Researcher: The target is a LexA repressor DNA-binding domain-containing protein from Bacillus, possibly a single domain of it. The binder is a nanobody.

Target sequence: MRKITERQFETLQVIENYINEKGFAPTYRELMNMLGLTSPSTVKGLLDALKRKEYVTWEAGSPRTLKVIK

Starting nanobody: QVQLVESGGGLVQAGGSLRLSCAASGSTGSIYYAGWYRQAPGKERELVAAIRMNGATEYADSVKGRFTISRDNAKNTVYLQMNSLKPEDTAVYYCNFILPKKDGGYVDFNEYWGKGTPVTVSS

Predicted starting complex, target first:
């Protein structure tokens, strides 16, 4: 598995915990709030890095389709 | 160096129980993912049960309600309680750990496999 930053790992854990508790994926805004971020572009950057490294996937243009691959 | 040590396999009559253990030596960190896999002769290795870092579990349909995965993080050990065993549960059982390790501001995920423990369920 490819290395990720500690912030990317924290992001992955927040996503996993949300899905486990709620039964559906978080939105960008929900994820932003849980990570203590004020910019959606920062959240997008974290998610794009995780997707590039094959830790997460989603359907473009479809809300709440974010999922953790492993 | 991390090594996985499996125990608890053996021969048991149908309807019986076994408890498999898998301990990680040389590690004190969190377990990101732990799974039990099995492989019967002539078949592909298949997932039996898994437990994630947040405690979420997953089971193969063929073992739901009969098998329970659990963990003891203080001992870096994962268990598979196998109840109501059937001859089709006969296989070599392998444990699999994914352990996170900090490496210069990064997290590296190291995967480990046990050597396998045979389980035979007689009719």

Where do they meet?

Modeller: All structures and binding outcomes here are computed predictions, not experimental findings. Numbering is sequential along each chain, with no antibody scheme. The site includes the target's strand from Arg2 to Thr5, the helical surface from Glu6 to Asn20, and loop residues Met1, Tyr55 and Lys70. The nanobody's CDR3 runs along the strand, while CDR1 and CDR2 meet the helix. Each variant is compared with the working design, the best so far.

Researcher: What do p.Gly105Asp and p.Tyr106Phe do in CDR3?

Modeller: The variant is predicted to bind far more weakly. Gly105 made a backbone hydrogen bond with target Glu6, and Tyr106 lay along the target strand. No reliable pose remains, but an aspartate might repel that glutamate.

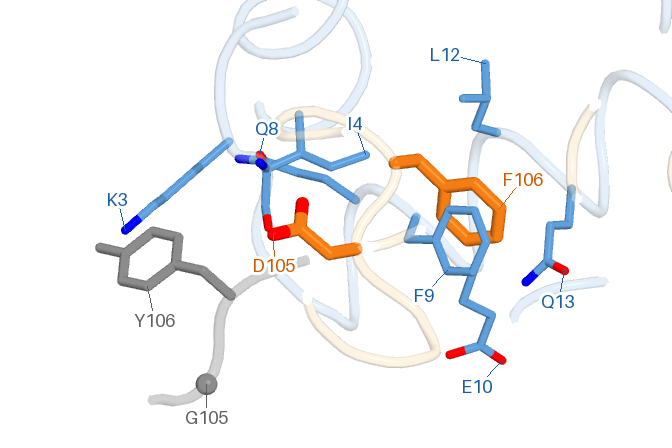
Substitutions p.Gly105Asp and p.Tyr106Phe overlaid on the earlier pose, with old side chains gray, new ones orange, and target residues, including Lys3, Ile4 and Phe9, blue. In every panel, a dashed line is a polar contact in that particular model; some don't hold up in repeat predictions, and the text doesn't count them.

Researcher: And p.Arg52Tyr with p.Met53Tyr in CDR2?

Modeller: The pair is computed to be unfavorable. Arg52 formed a salt bridge with target Glu16, and Met53 rested against target Phe9 and Gln13. The new contacts are uncertain, though tyrosine cannot replace arginine's charge.

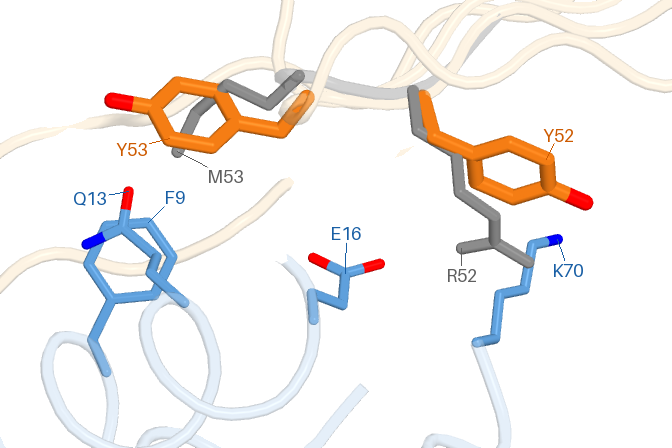
Substitutions p.Arg52Tyr and p.Met53Tyr on the earlier pose, with target Phe9, Gln13 and Glu16.

Researcher: What if p.Arg52Tyr accompanies p.Tyr32Asn in CDR1?

Modeller: That is strongly disfavored by the calculation. Tyr32 covered target Phe9 and Leu12 and hydrogen-bonded to the backbone of target Lys70. The variant cannot be placed confidently, but small, polar asparagine probably sacrifices that packing while position 52 loses its charge.

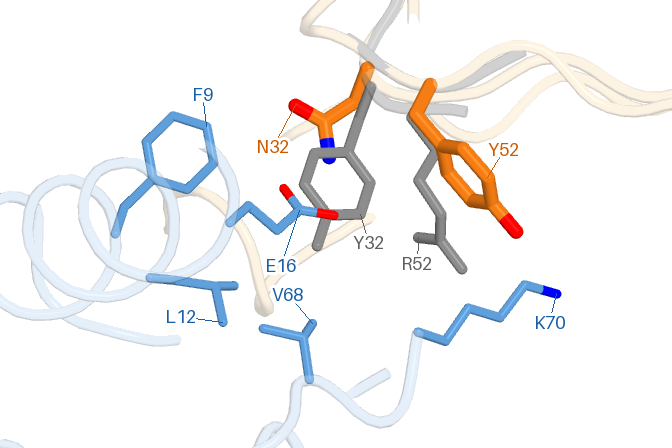
Substitutions p.Tyr32Asn and p.Arg52Tyr on the earlier pose, with target Phe9, Leu12 and Glu16.

Researcher: How about p.Ala56Asn in CDR2 with p.Gly105Arg?

Modeller: This variant is predicted to bind much more weakly. Ala56 only grazed target Asn20, while Gly105 paired with target Glu6. No dependable pose emerges. Arginine should complement glutamate, so glycine's flexibility may matter more than charge.

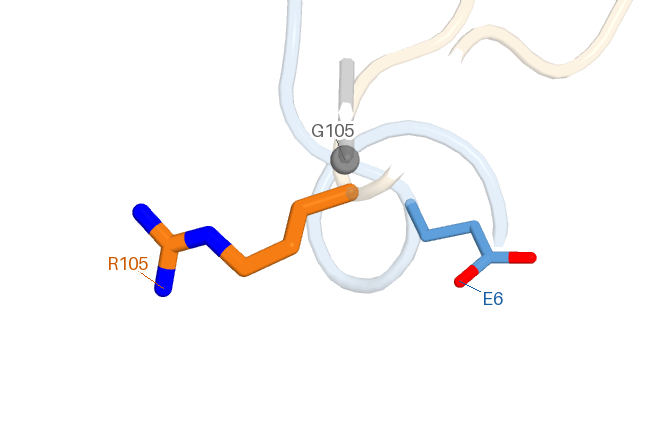
Substitution p.Gly105Arg with target Glu6.

Researcher: And p.Ala56Asp with p.Gly105Gln?

Modeller: They are disfavored by the calculation. Whether the contacts with target Asn20 and Glu6 survive is unclear. Losing glycine could again strain the loop, although position 56 may share the cost.

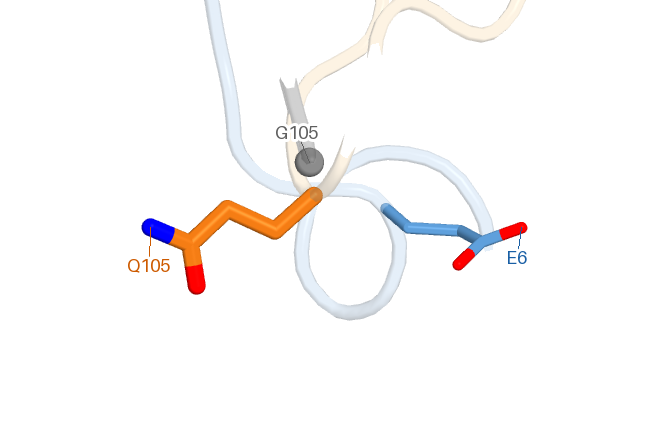
Substitution p.Gly105Gln with target Glu6.

Researcher: What about p.Asp103Ile and p.Phe109Tyr in CDR3?

Modeller: Together they are computed to be highly unfavorable. Asp103 formed a salt bridge with target Lys3, and Phe109 nestled among target Met1, Ile4, Phe9 and Tyr55. The new arrangement is unresolved, but isoleucine removes the charge, and the added hydroxyl may fit that largely nonpolar patch poorly.

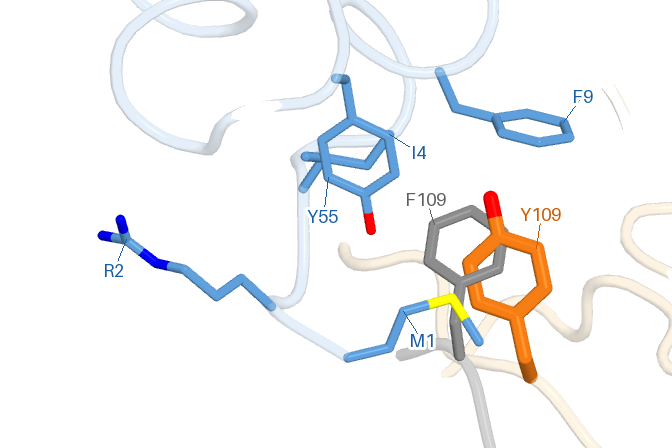
Substitution p.Phe109Tyr with target Met1, Ile4, Phe9 and Tyr55.

Researcher: How do p.Tyr106Phe, p.Phe109Ser and p.Glu111Asp fare?

Modeller: That CDR3 variant is predicted to bind far more weakly. It removes the hydroxyl from Tyr106 beside the strand, deletes Phe109's packing ring, and shortens Glu111, which brushed target Lys70. Without a trustworthy pose, the contacts cannot identify the cause.

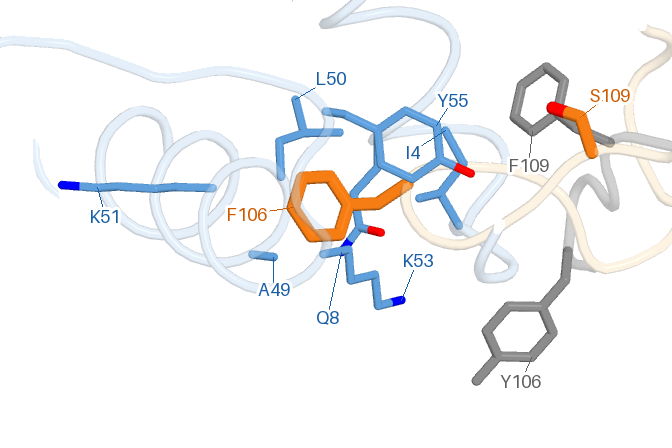
Substitutions p.Tyr106Phe and p.Phe109Ser on the earlier pose, with target Ile4, Gln8 and Tyr55.

Researcher: And p.Asp103Gly, p.Val107Ala and p.Phe109Thr?

Modeller: The combination is heavily disfavored by the calculation. Val107 in CDR3 paired its backbone with target Ile4 and leaned on target Glu6 and Phe9. Trimming it and Phe109 while losing the bridge to target Lys3 may remove too much support, though the resulting pose is uncertain.

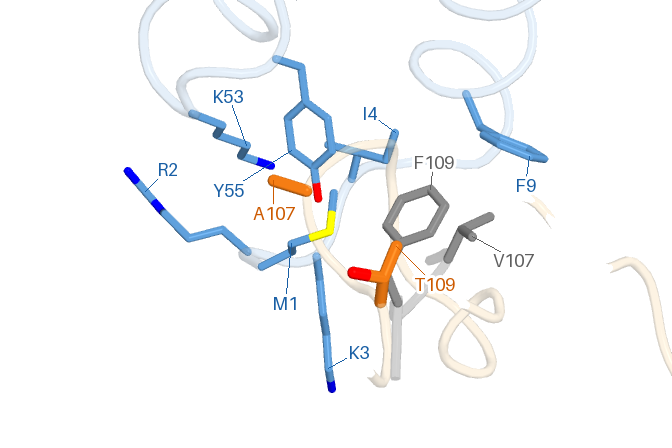
Substitutions p.Val107Ala and p.Phe109Thr on the earlier pose, with target Ile4, Phe9 and Tyr55.

Researcher: What follows from p.Met53Val, p.Lys102Tyr and p.Val107Arg?

Modeller: They are computed to be very unfavorable. Met53 and Val107 both met target Phe9, and Lys102 in CDR3 lay against target Glu6. No convincing complex is predicted. Long, charged arginine may be unable to occupy valine's compact space.

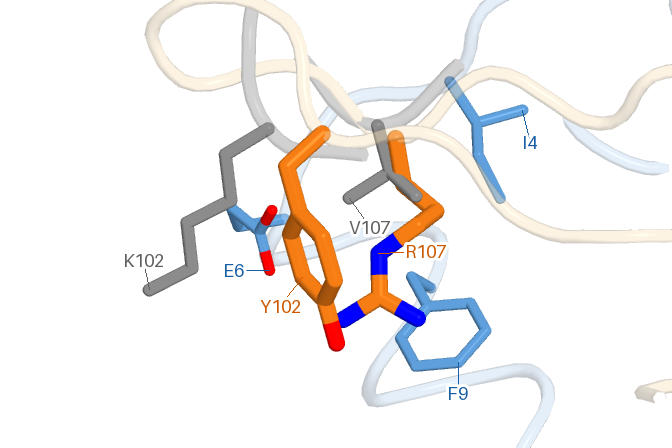
Substitutions p.Lys102Tyr and p.Val107Arg with target Ile4, Glu6 and Phe9.

Researcher: What about p.Asn96Tyr, p.Pro100Ala and p.Gly105Tyr, all in CDR3?

Modeller: The variant is predicted to bind more weakly. Tyr96 turns a marginal contact with target Lys70 into a hydrogen bond, Tyr105 keeps the backbone bond to target Glu6, and Ala100 loses proline's faint touch on target Phe9. Elsewhere, binder Tyr32 gains a hydrogen bond to target Glu16, and Lys102 a salt bridge with target Glu6. These contacts do not explain the result.

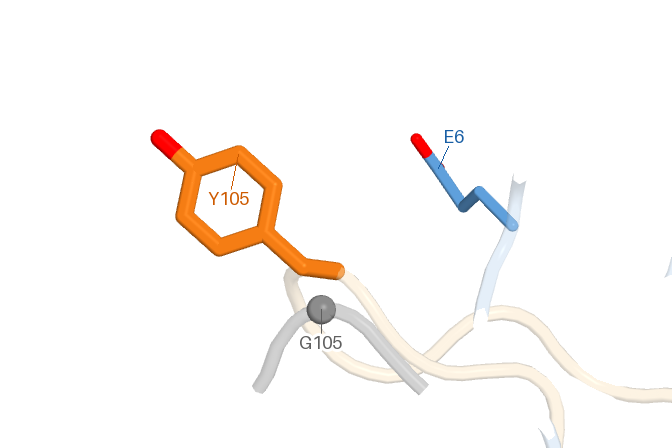
Substitution p.Gly105Tyr with target Glu6.

Researcher: And p.Asp108Val with p.Phe109Ser in CDR3?

Modeller: This variant is predicted to bind more tightly and becomes the working design. Val108 lies against target Lys3 as aspartate did, while Ser109 gives up the ring's packing and only skims target Met1. Valine may suit lysine's hydrocarbon stem, and serine may let the loop resettle, but neither effect is isolated.

The pose shifts. Ser30 in CDR1 now touches target Phe9 and hydrogen-bonds to target Gln13 and Glu16. Meanwhile, binder Arg52 loses its salt bridge, Tyr32 leaves target Leu12, and Ile98 leaves target Met1. Ser109 also appeared in a strongly disfavored variant, so its company appears to matter.

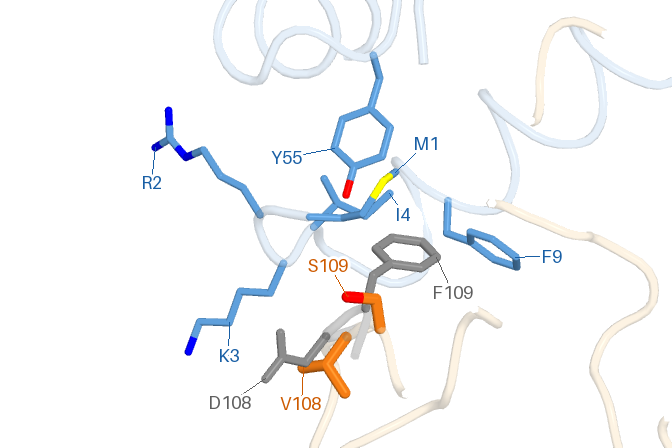
Substitutions p.Asp108Val and p.Phe109Ser with target Met1, Lys3, Phe9 and Tyr55.

Researcher: From there, what do p.Tyr106Ile and p.Val107Ile do?

Modeller: They are strongly disfavored by the calculation. Tyr106 spanned target Lys3, Ile4 and Thr5, beside Val107's backbone pairing. Their replacements cannot be located reliably. Both are hydrophobic, which suggests that shape also matters along this strand.

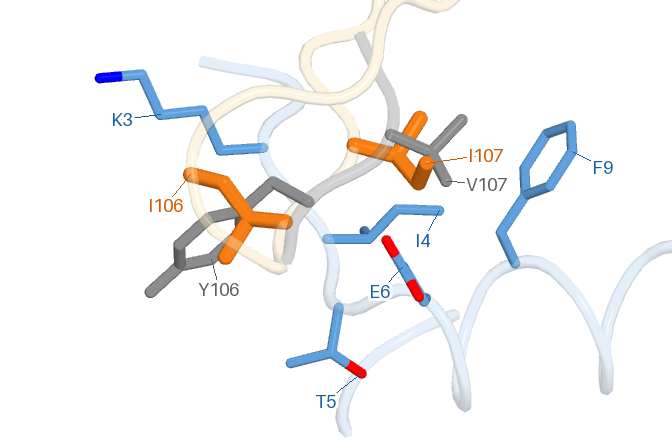
Substitutions p.Tyr106Ile and p.Val107Ile with target Lys3, Ile4, Thr5 and Phe9.

Researcher: How about p.Ser30His with p.Tyr106Lys?

Modeller: The nanobody is predicted to bind much more weakly. Histidine may be too bulky for Ser30's hydrogen-bonded place on the helix, and lysine puts positive charge where tyrosine met target Lys3. Both are inferences, since the pose is unsettled.

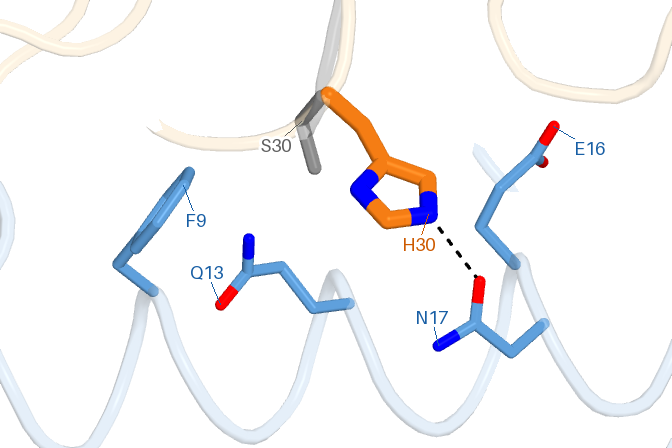
Substitution p.Ser30His with target Phe9, Gln13 and Glu16.

Researcher: And p.Ser30Thr, p.Pro100Arg and p.Gly105Ser?

Modeller: This set is computed to be highly unfavorable. Ser30 and Pro100 both rested on target Phe9, and Gly105 bonded to target Glu6. New contacts cannot be assigned, but a bulky charge at 100 or reduced flexibility at 105 could be responsible.

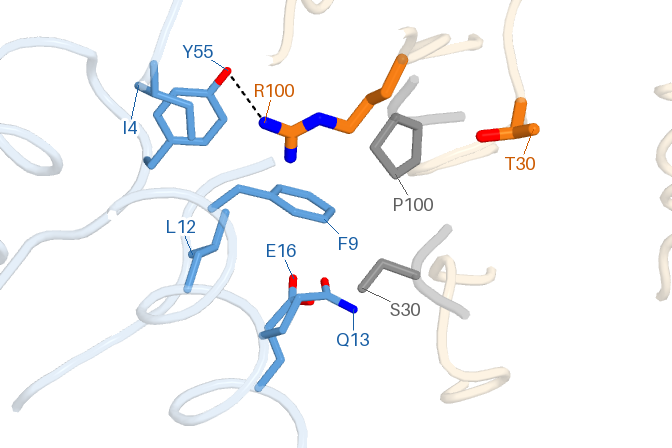
Substitutions p.Ser30Thr and p.Pro100Arg with target Phe9, Gln13 and Glu16.

Researcher: What happens with p.Met53Leu and p.Asn54Asp in CDR2?

Modeller: The pair is sharply disfavored by the calculation. In the working design, Met53 contacts target Leu12, Glu16, Val68 and Lys70, and Asn54 pairs its backbone with that lysine. The variant has no secure placement. Branched leucine may fit less readily, and aspartate may be repelled by nearby carboxylates.

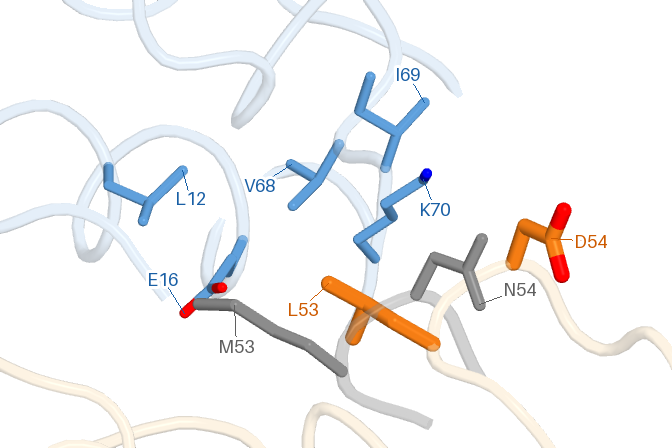
Substitutions p.Met53Leu and p.Asn54Asp with target Leu12, Glu16, Val68 and Lys70.

Researcher: And p.Arg52Lys with p.Tyr106Ala?

Modeller: That variant is predicted to bind far more weakly. Arg52 scarcely reached target Lys70, whereas Tyr106 covered the strand. Alanine offers little packing and no polar group in exchange, a plausible cost, though there is no reliable pose to check.

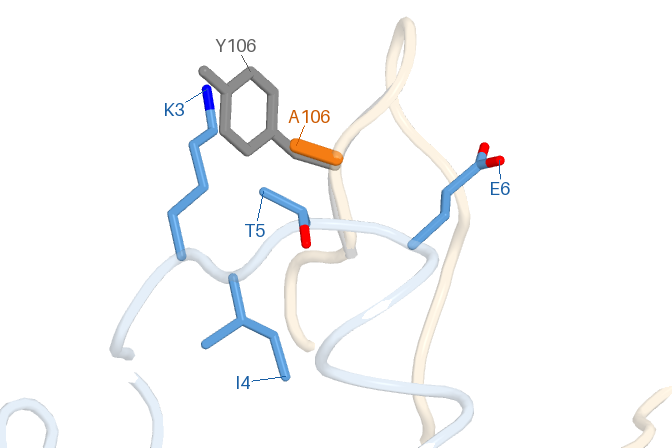
Substitution p.Tyr106Ala with target Lys3, Ile4 and Thr5.

Researcher: What about p.Ser30Thr, p.Pro100Ile and p.Tyr106Asp?

Modeller: These are computed to be favorable, and all three enter the working design. Thr30 loses serine's helix contacts, Ile100 takes over proline's packing against target Phe9, and Asp106 retains only target Lys3 among tyrosine's partners. Isoleucine plausibly suits the aromatic ring, and aspartate the lysine's charge, although no salt bridge is modelled there. None can be credited alone.

The pose moves again. Binder Tyr32 leaves target Met1, settles against target Leu12 and Glu16, and hydrogen-bonds to the latter. Met53 withdraws from target Leu12 and Val68, and Arg52 regains its salt bridge with target Glu16.

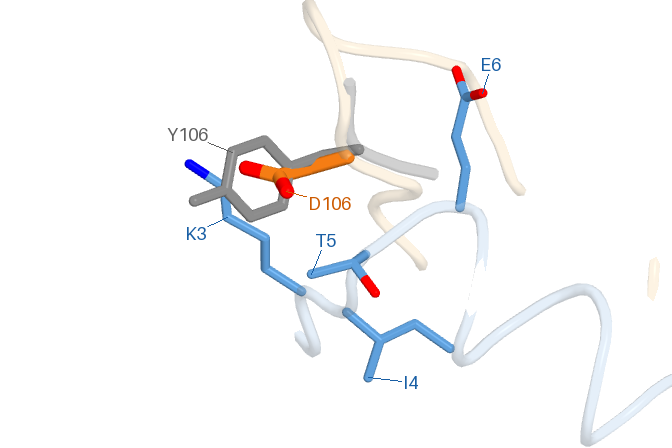
Substitution p.Tyr106Asp with target Lys3, Ile4 and Thr5.

Researcher: How do p.Arg52Lys and p.Asp106Asn compare with that?

Modeller: The variant is predicted to bind much more weakly. Lys52 preserves the salt bridge with target Glu16, Asn106 touches target Ile4 as well as Lys3, and binder Tyr32 loses contact with target Tyr55. Such modest changes hardly explain so large a drop. The charge at 106 or arginine's geometry may matter.

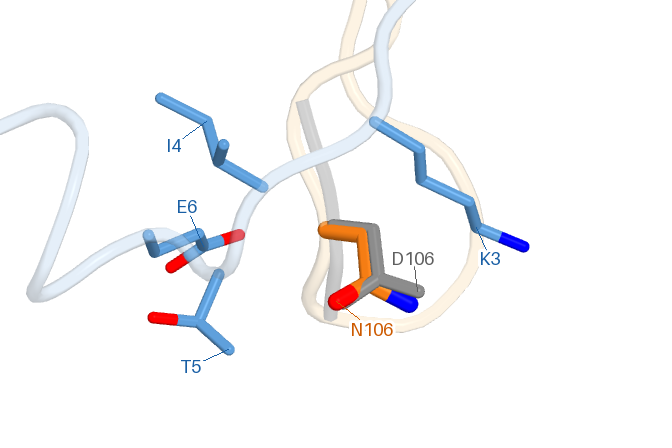
Substitution p.Asp106Asn with target Lys3 and Ile4.

Researcher: And p.Tyr33Gly in CDR1 with p.Gly104Ser in CDR3?

Modeller: They are strongly disfavored by the calculation. Tyr33 lay against target Lys70, while Gly104 made only slight contact with target Glu6. The new pose is doubtful, but removing the ring probably costs packing, and serine may restrict the loop.

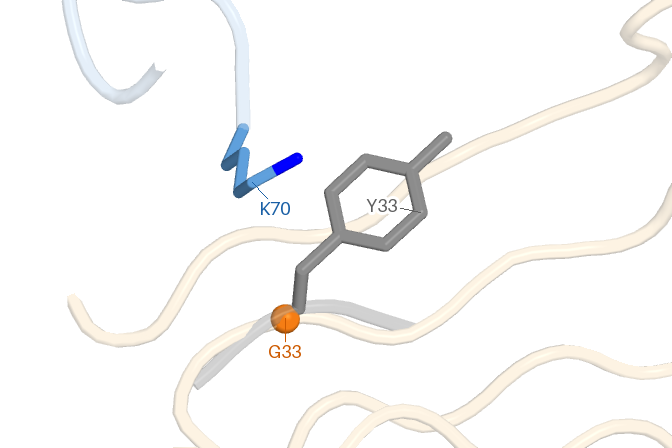
Substitution p.Tyr33Gly with target Lys70.

Researcher: Which design is best overall?

Modeller: The one carrying p.Ser30Thr, p.Pro100Ile, p.Tyr106Asp, p.Asp108Val and p.Phe109Ser. It is predicted to bind far more tightly than the start, with a confidently modelled interface.

Its sequence: QVQLVESGGGLVQAGGSLRLSCAASGSTGTIYYAGWYRQAPGKERELVAAIRMNGATEYADSVKGRFTISRDNAKNTVYLQMNSLKPEDTAVYYCNFILIKKDGGDVVSNEYWGKGTPVTVSS

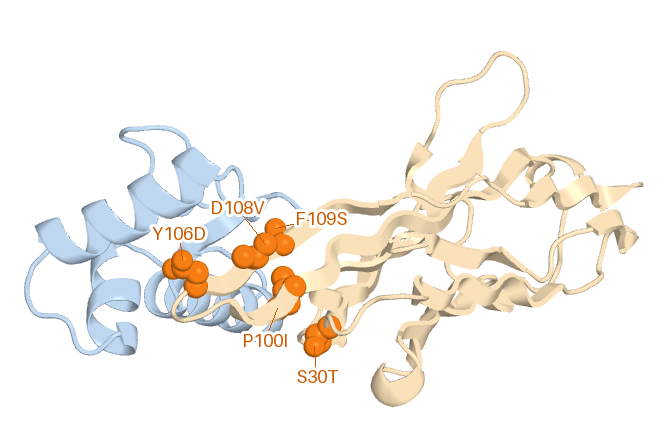
The final complex, with the target pale blue, the binder pale orange, and side chains that differ from the start as orange spheres.

Researcher: So what does this target want from a binder?

Modeller: The predictions favor a CDR3 whose backbone pairs with the target's, joining binder Gly105, Val107 and Ser109 to target Glu6, Ile4 and Arg2, respectively. Acidic Asp103 and Asp106 meet target Lys3. Aliphatic Ile100 and Val107 cover target Phe9, Val108 lies against target Met1 and Lys3, and small, polar Ser109 hydrogen-bonds to target Tyr55.

On the helix, the favored design places aromatic Tyr32 against target Phe9 and Leu12, positive Arg52 opposite target Glu16, and Asn54's amide by target Asn17. Target Lys70 receives packing from binder Tyr33 and Ile98, hydrogen bonds from Asn96 and framework Tyr37, and a salt bridge from Glu111.

The predictions argue against replacing binder Gly105, Val107 or Arg52, stripping the rings from 32 or 33, or neutralizing Asp103 or Asp106. Every variant combined substitutions, so those cautions are inferences. Extra contacts alone are a poor guide, since both favored steps gave up an aromatic side chain as the pose shifted.